Side-chain swaps in a minibinder against a Tc1-like transposase domain

The target is the Tc1-like transposase DDE domain-containing protein of Oopsacas minuta.

Target sequence: MEWCKRMRGQNWSKVFFTDECSIWINSGKIHVWTKKGQPINLPTFKHPSKLHIWGGISVMGKTNLKVFTENFNQERYKTVLNECLIQEANALYGNQWVLQEDNSPIHTGNAAKAWKQEFVPHQIDWPSNSPDLNPIENLWAVLKKRFTSSNELKEAILEIWNTFDPEFLKPFCLSMDKRIRLCIKGGGKKINY

Starting binder sequence: MKEFKKELEKMNLEELYEAFYKYSNKADKNIDDDEKHKQAQAYLMVTADKVVERKLEEKRAAQ

A model of the two together, with the target as the first chain:
Amino acid sequence: MEWCKRMRGQNWSKVFFTDECSIWINSGKIHVWTKKGQPINLPTFKHPSKLHIWGGISVMGKTNLKVFTENFNQERYKTVLNECLIQEANALYGNQWVLQEDNSPIHTGNAAKAWKQEFVPHQIDWPSNSPDLNPIENLWAVLKKRFTSSNELKEAILEIWNTFDPEFLKPFCLSMDKRIRLCIKGGGKKINY
Amino acid sequence: MKEFKKELEKMNLEELYEAFYKYSNKADKNIDDDEKHKQAQAYLMVTADKVVERKLEEKRAAQ
């Protein structure tokens, strides 16, 4: 609520909105007829897959997407920022871009903080428990809607991510003024966006 | 909504992007009307999903 009032008129055009997302998919079996008239079972996923992804969007483009199965920690977070964000953001905006991230302890720990102070040109404070303000959630919704059982889940995720060009990203990223207006109107309650 | 989705099926990518921006603008215009804003957002997200679907189809056809 106080954060939303402070952010009226903020320039969002160089902000990278980032987030982690988990995707859970159940395995299934596929049956096919052969010319012999007997069904055969094709290989299926043996276990439900749970994937973690990290990514970011901005008006002018997106990060590379990191897909992983391991638990996240501060060292992995630094590696992800270095591999997926820094070069892409610098190429798009020079030293003018702003990192948005939530307040996860992984993001705010001393090792990650020190690294970001050296390599991330600007950061914006984000209110606690406010995924509804983050426009990347709309992109996660589009991405998640397309999952069924597949042994190619990682490739499917990356293929969808690669469809997100600036023309597609722009309305989501520029919706921040509206999200802030709705937050203020509702007295700081969770918005529907 | 079912009829709207059928209309989207007939659109090429350029037409889908026109619809996408149309509903983005409609959501903006109706920000102070909760019901109209929710409706515009729902159409926006359905259209966004179709944009992605069409891009995937075109990519596969070009391979």
């Amino acid at each position: 609520m106080e954060w939303c009032k402070r952010m009226r008129g903020q320039n969002w055009s160089k902000v990278f909105f980032t987030d982690e997302c988990s995707i859970w998919i159940n395995s299934g079996k596929i049956h096919v007829w052969t010319k012999k008239g007997q069904p055969i079972n094709l290989p299926t996923f043996k276990h439900p897959s749970k994937l973690h992804i990290w990514g970011g969007i901005s008006v002018m483009g997106k990060t590379n997407l990191k897909v992983f199965t391991e638990n996240f920690n501060q060292e992995r977070y630094k590696t992800v920022l270095n591999e997926c964000l820094i070069q892409e953001a610098n190429a798009l905006y020079g030293n003018q871009w702003v990192l948005q991230e939530d307040n996860s302890p992984i993001h705010t720990g001393n090792a990650a903080k020190a690294w970001k102070q050296e390599f991330v040109p600007h950061q914006i404070d984000w209110p606690s428990n406010s995924p509804d303000l983050n426009p990347i959630e709309n992109l996660w919704a589009v991405l998640k809607k397309r999952f069924t059982s597949s042994n190619e889940l990682k490739e499917a995720i990356l293929e969808i991510w690669n469809t997100f060009d600036p023309e597609f990203l722009k309305p989501f990223c520029l919706s921040m003024d509206k999200r802030i207006r709705l937050c203020i109107k509702g007295g700081g309650k969770k918005i529907n966006y | 909504m079912k009829e709207f989705k059928k209309e989207l099926e007939k659109m090429n990518l350029e037409e889908l992007y026109e619809a996408f921006y149309k509903y983005s603008n409609k959501a903006d215009k109706n920000i102070d009307d909760d019901e109209k804003h929710k409706q515009a957002q729902a159409y926006l997200m359905v259209t966004a999903d179709k944009v992605v679907e069409r891009k995937l189809e075109e990519k596969r056809a070009a391979q």

All structures and outcomes here come from computational prediction, and none has been tested by experiment.

(1) The mutant H37->Y + V46->T scores far below the starting design. Both sites lie in the binder's third helix, where H37 rests against the target's Y193 and V46 has no lasting contact. The mutant cannot be placed reliably on the target, so neither the larger ring nor the more polar threonine can be singled out.

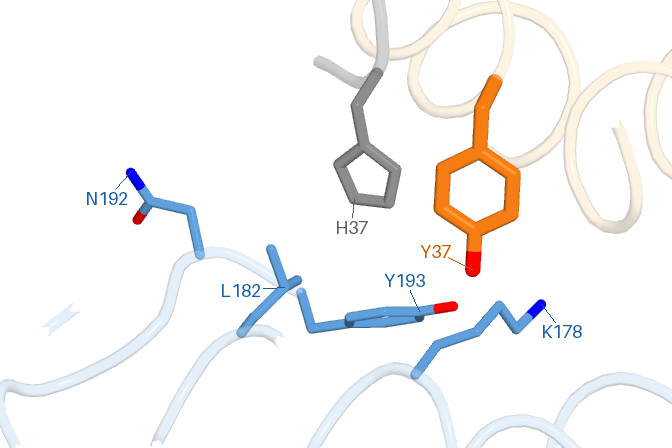
H37->Y laid onto the earlier pose near target K178, L182, N192 and Y193, with the old side chain gray, the new one orange and target residues blue. These views use one predicted model apiece and draw its polar contacts as dashes; the description keeps to bonds found in a majority of the models.

(2) D28->E + I31->V leaves predicted affinity about the same. In the binder's second helix, the longer E28 still touches the target's K178 but lacks the salt bridge made by D28. In the following loop, the shorter V31 keeps target L182, loses K178 and R181, and gains a backbone hydrogen bond to K185. Gains and losses may cancel, and the starting design stays.

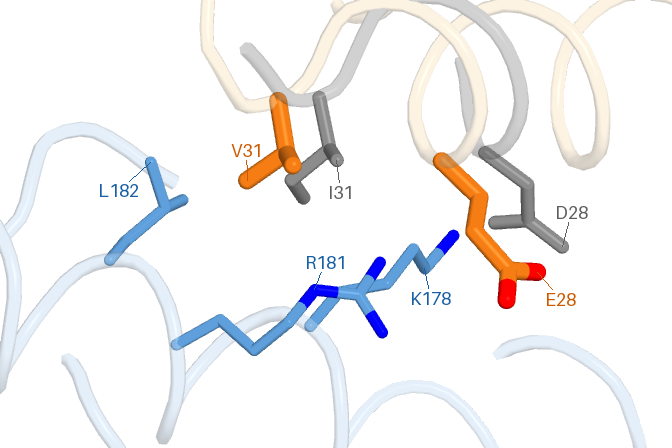
I31->V and D28->E beside target K178, R181 and L182.

(3) With S24->W + K38->Y + V52->W, predicted affinity is far lower. The binder's S24 and K38 only graze the target's P171 and N192, respectively, whereas V52 in the third helix nestles against target V142, F164 and F168. No dependable bound structure emerges. Tryptophan may be too bulky for the valine's hydrophobic niche, although either of the other new rings could also interfere.

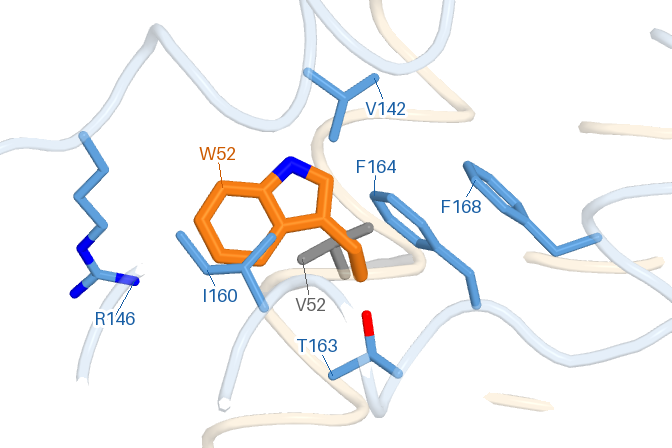
V52->W among target V142, R146, I160, T163, F164 and F168.

(4) L44->F + D49->T + E53->Q, all in the third helix, is predicted to improve binding. L44 has no consistent partner, but F44 reaches the target's P171 and F172. T49 retains the aspartate's contact with target K145, while Q53 only brushes R146, against which E53 had rested. An aromatic ring suits proline and phenylalanine surfaces, making F44 a plausible source of the gain, though it is not tested alone. All three swaps are carried forward.

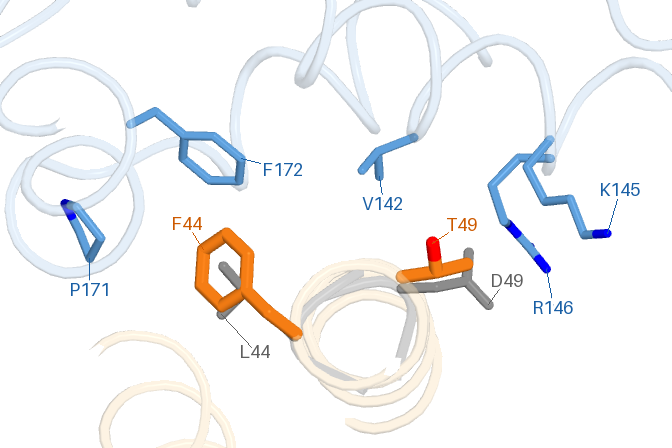
D49->T and L44->F with target V142, K145, R146, P171 and F172.

(5) F20->L + L56->I scores above the best design so far. In the second helix, L20 keeps the target's F168 but gives up P171 and F172, which the binder's F44 also covers. In the third helix, I56 adds target I160 to the leucine's contacts with E159 and T163. The binder's V52 now reaches I160 too, while T49 loses K145. Closer hydrophobic packing around I160 may outweigh these losses, and both swaps are kept.

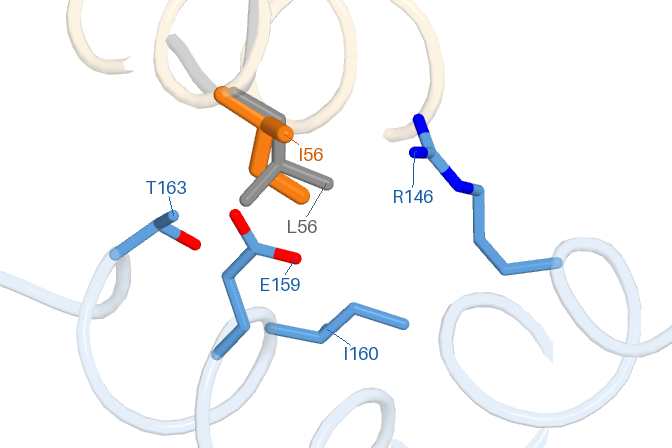
L56->I next to target R146, E159, I160 and T163.

(6) Q41->V + F44->W is predicted to impair binding severely. Before the swaps, Q41 lies against the target's Y193 and F44 against P171 and F172. Afterwards the binder sits differently, and neither new residue holds a contact. Valine may be too short or tryptophan too large to preserve the fit of the third helix.

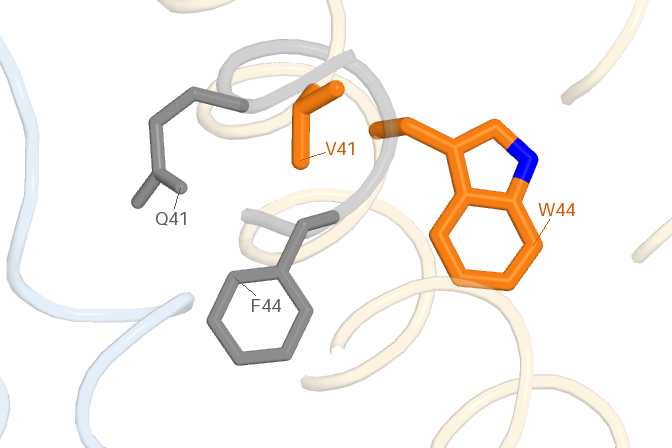
F44->W and Q41->V, with the old binder laid onto the new pose and no target residue near enough to draw.

(7) Predicted affinity is much lower for D28->Q + Q41->E. The first swap removes the charge that pairs with the target's K178, and the second puts a charge beside its aromatic Y193. Either could be costly, but the mutant's position is too uncertain to tell.

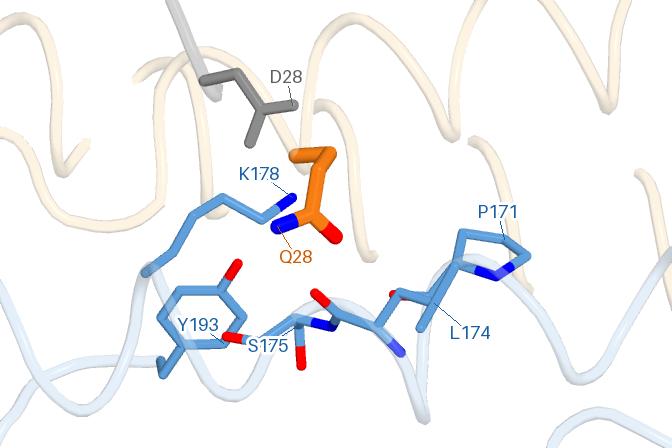
D28->Q laid onto the earlier pose near target P171, L174, S175, K178 and Y193.

(8) The mutant Y17->D + A48->V scores far below the best design so far. Y17, in the second helix, hydrogen-bonds to the target's D165 and lies against E167 and F168. A48, in the third, also touches F168. The new complex is not predicted with confidence. Aspartate would remove the ring and bring negative charge toward two acidic target residues, while valine might crowd F168.

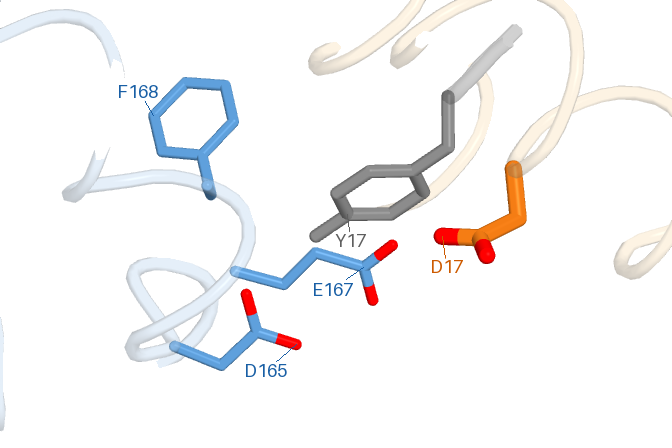
Y17->D laid onto the earlier pose beside target D165, E167 and F168.

(9) For A27->S + I31->V + H37->Y, predicted affinity falls steeply. A27, in the second helix, has no regular target contact at this stage. I31 touches the target's K178, R181 and L182, and H37 touches Y193. The mutant finds no reliable placement, so its contacts cannot explain the loss.

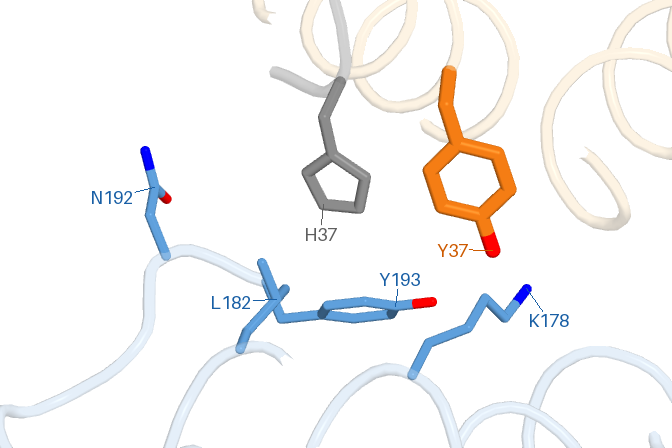
H37->Y laid onto the earlier pose with target K178, L182, N192 and Y193.

(10) L20->T + I31->D + I56->K is predicted to impair binding greatly. Each swap makes a hydrophobic contact residue polar or charged: L20 meets the target's F168, I31 its K178, R181 and L182, and I56 its E159, I160 and T163. No trustworthy complex results. Although D31 and K56 would have opposite charges nearby, these sites may depend more on nonpolar packing, including against the carbon stems of charged side chains.

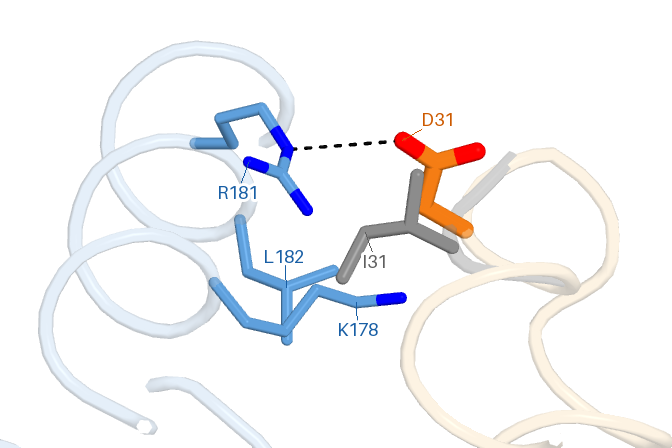
I31->D beside target K178, R181 and L182.

(11) L20->F + I31->Y + H37->V scores well below the best design so far, by a large margin. The binder takes up another position, in which F20 touches the target's N138, L139, V142 and F172 as well as F168. Y31 leaves target K178, R181 and L182 for W24, and V37 loses Y193 without replacing it. Since F20 is compatible with the original arrangement in the starting design, the other two swaps are likelier causes of the shift.

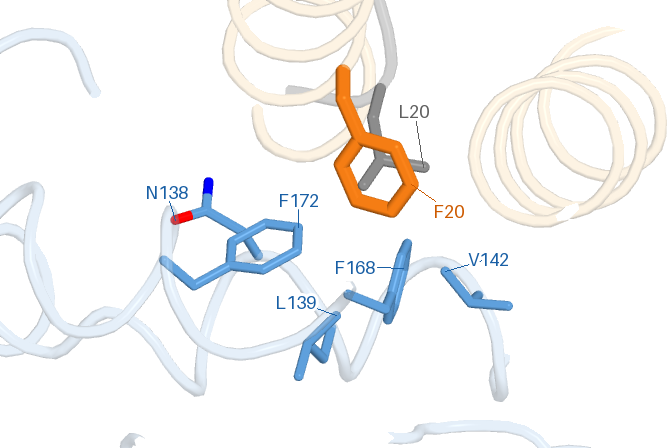
L20->F, with the old binder laid onto the new pose, near target N138, L139, V142, F168 and F172.

(12) Predicted affinity is higher with I31->V + H37->Y. V31 preserves the isoleucine's contacts with the target's K178, R181 and L182 and adds a backbone hydrogen bond to K185. Y37 exchanges the histidine's contact with target Y193 for K178, L182 and N192, hydrogen-bonding to the backbone of N192. Elsewhere, the binder's L20 gains P171, T49 regains K145, and D28 trades its packing against K178 for a backbone hydrogen bond to R181, keeping its salt bridge. The smaller valine may leave room for tyrosine, which offers both a broad ring and a hydroxyl. Both swaps are retained. Mutant 9 differs from this one only by A27->S, which identifies that swap as the cause of its poor outcome.

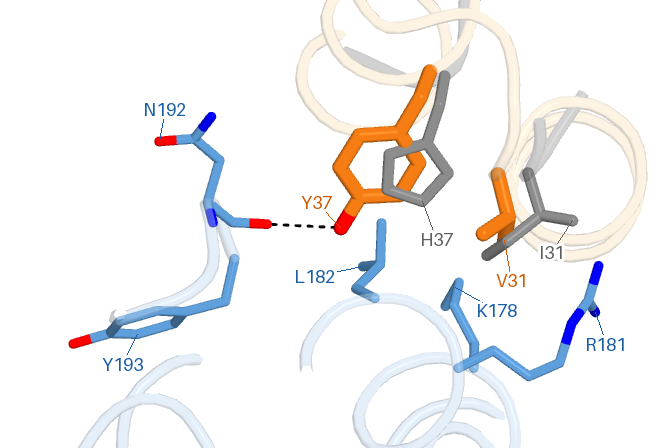
I31->V and H37->Y among target K178, R181, L182, N192 and Y193.

(13) F4->L + A27->S is predicted to impair binding sharply. Position 4, in the first helix, stays clear of the target with either side chain. A27 now touches the target's K178, but S27 has no stable contact, and the binder is repositioned. Serine is more polar and less favorable in a helix than alanine, which may explain the recurring penalty, though F4->L could also disturb the binder's fold.

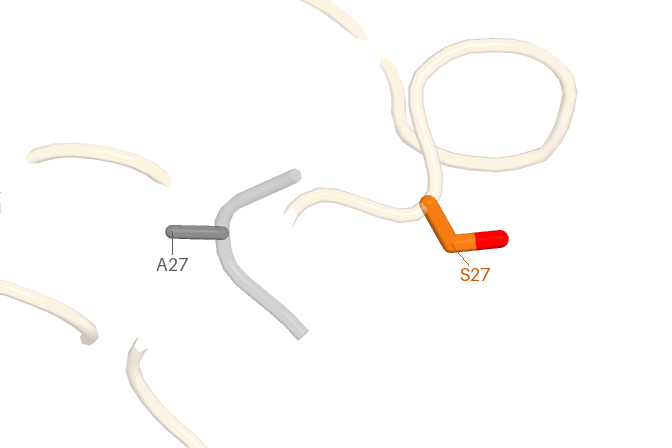
A27->S, with the old binder laid onto the new pose and no target residue near enough to draw.

(14) The mutant E14->K + A27->S + Q41->E has far lower predicted affinity. E14, in the second helix, makes no sustained target contact, while A27 and Q41 touch the target's K178 and Y193, respectively. The bound arrangement becomes uncertain. S27 may be sufficient to account for this, leaving the effects of the charge swaps unknown.

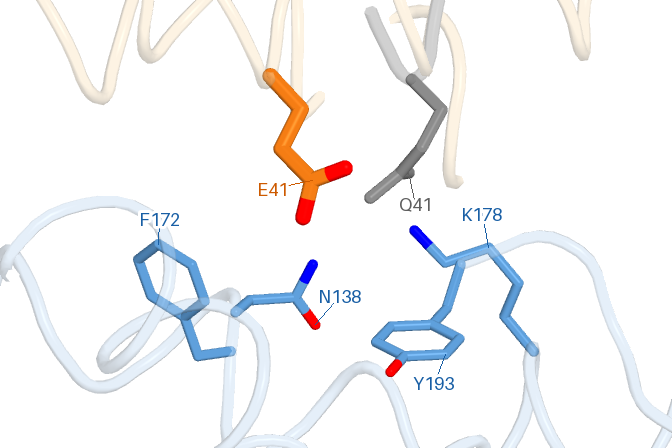
Q41->E laid onto the earlier pose near target N138, F172, K178 and Y193.

(15) E7->R + E18->K scores below the best design so far. These sites in the first and second helices have no persistent target contact before or after, although the binder's T49 loses the target's K145. The contacts explain little here. Reversing two charges might alter the binder's own stability or its long-range attraction to the target.

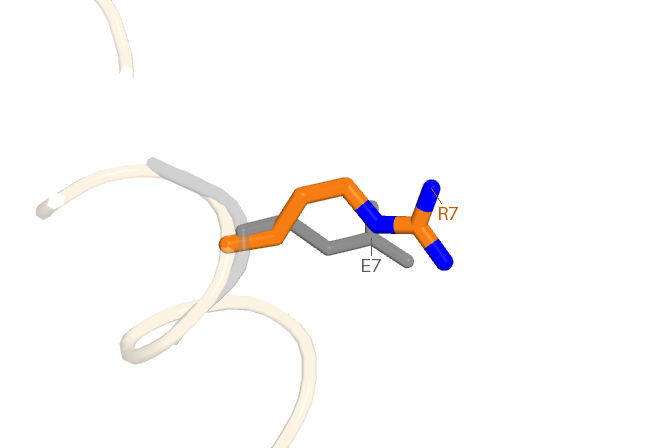
E7->R, with no target residue near enough to draw.

(16) With E7->R + A27->S, predicted affinity drops a long way. E7 is away from the interface, whereas A27 meets the target's K178, and the mutant has no well-defined placement. Because mutant 15 still docks with R7, serine is again the stronger suspect.

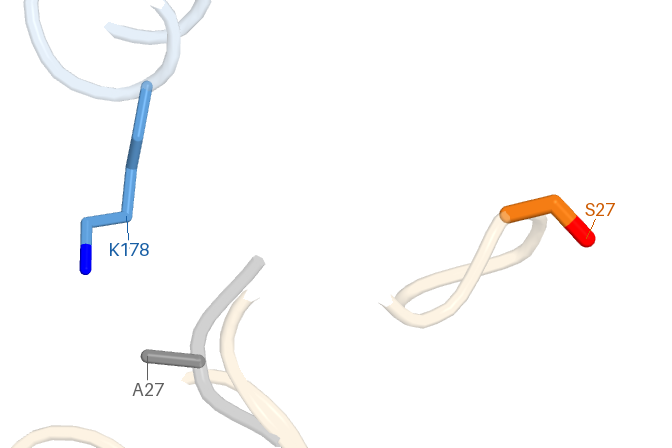
A27->S laid onto the earlier pose beside target K178.

(17) E18->K + Q41->E is predicted to impair binding. Position 18 remains out of contact. E41 abandons the glutamine's contact with the target's Y193 and forms a salt bridge with K178, while the binder's D28 loses its own bridge to that lysine and T49 loses K145. The two acids appear to compete for one partner, so the new bridge may add nothing. K18, shared with mutant 15, could also contribute to the decline.

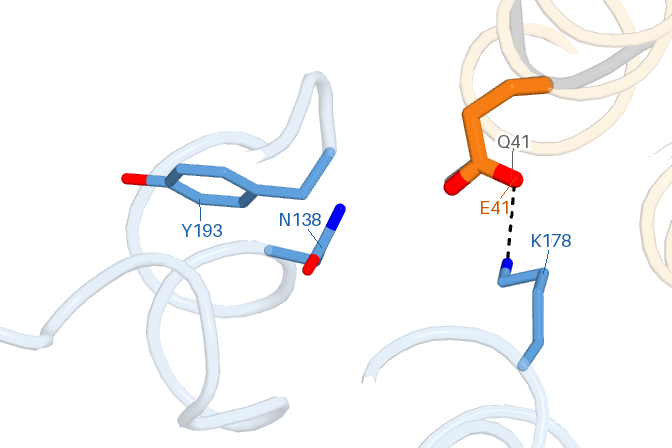
Q41->E with target N138, K178 and Y193.

(18) A27->S + Q41->E scores far below the best design so far. The swaps alter the residues touching the target's K178 and Y193, and no convincing complex is obtained. E41 still permits docking in mutant 17, whereas every mutant with S27 suffers a large predicted loss, again implicating the serine.

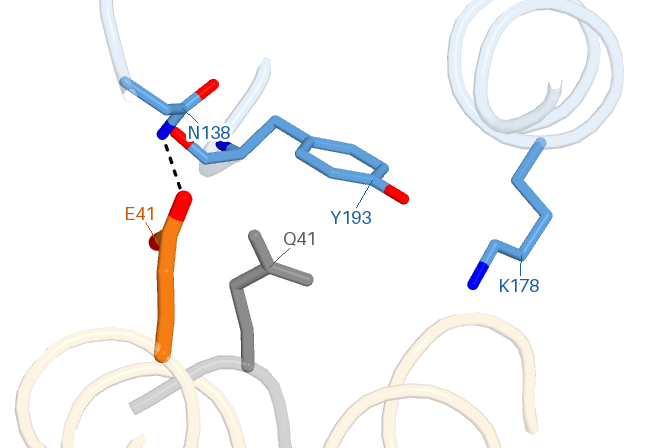
Q41->E near target N138, K178 and Y193.

The best design overall is mutant 12, which carries F20->L + I31->V + H37->Y + L44->F + D49->T + E53->Q + L56->I. It scores far above the starting design, and its interface is predicted with confidence.

Final binder sequence: MKEFKKELEKMNLEELYEALYKYSNKADKNVDDDEKYKQAQAYFMVTATKVVQRKIEEKRAAQ

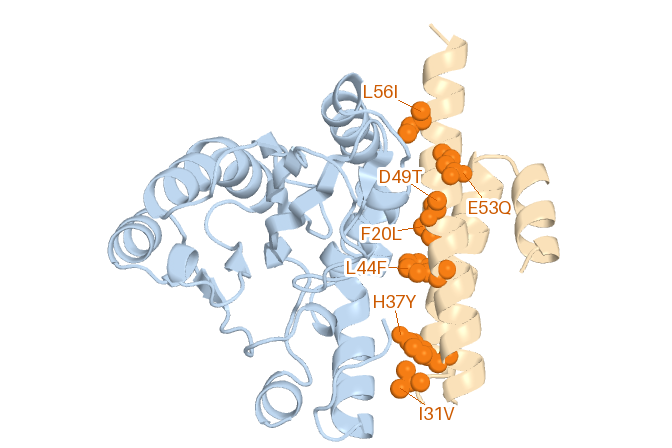
The whole final complex, with the target pale blue, the binder pale orange and side chains that differ from the start as orange spheres.

The predictions favor a binder that covers the target's hydrophobic patch with closely fitted side chains. Binder Y17, L20, A48, V51 and V52 surround target F168, the aromatic Y21 and F44 meet P171, and the branched V52 and I56 reach I160. At the target's K178, R181 and L182, the favored combination is alanine at binder position 27, a compact hydrophobic residue at 31 and tyrosine at 37, with neutral Q41 against the nearby Y193. Polar contacts complete the interface: binder D28 and D34 pair with target K178 and K185, Y17 and K55 with D165, and R60 with E159.

The clearest swap to avoid is A27->S. With less certainty, because the swaps come in groups, the predictions disfavor tryptophan at binder positions 44 and 52, polar or charged residues at 20, 31 and 56, aspartate at 17, an acid at 41 competing for the target's K178, and acid-to-base reversals at 7 and 18.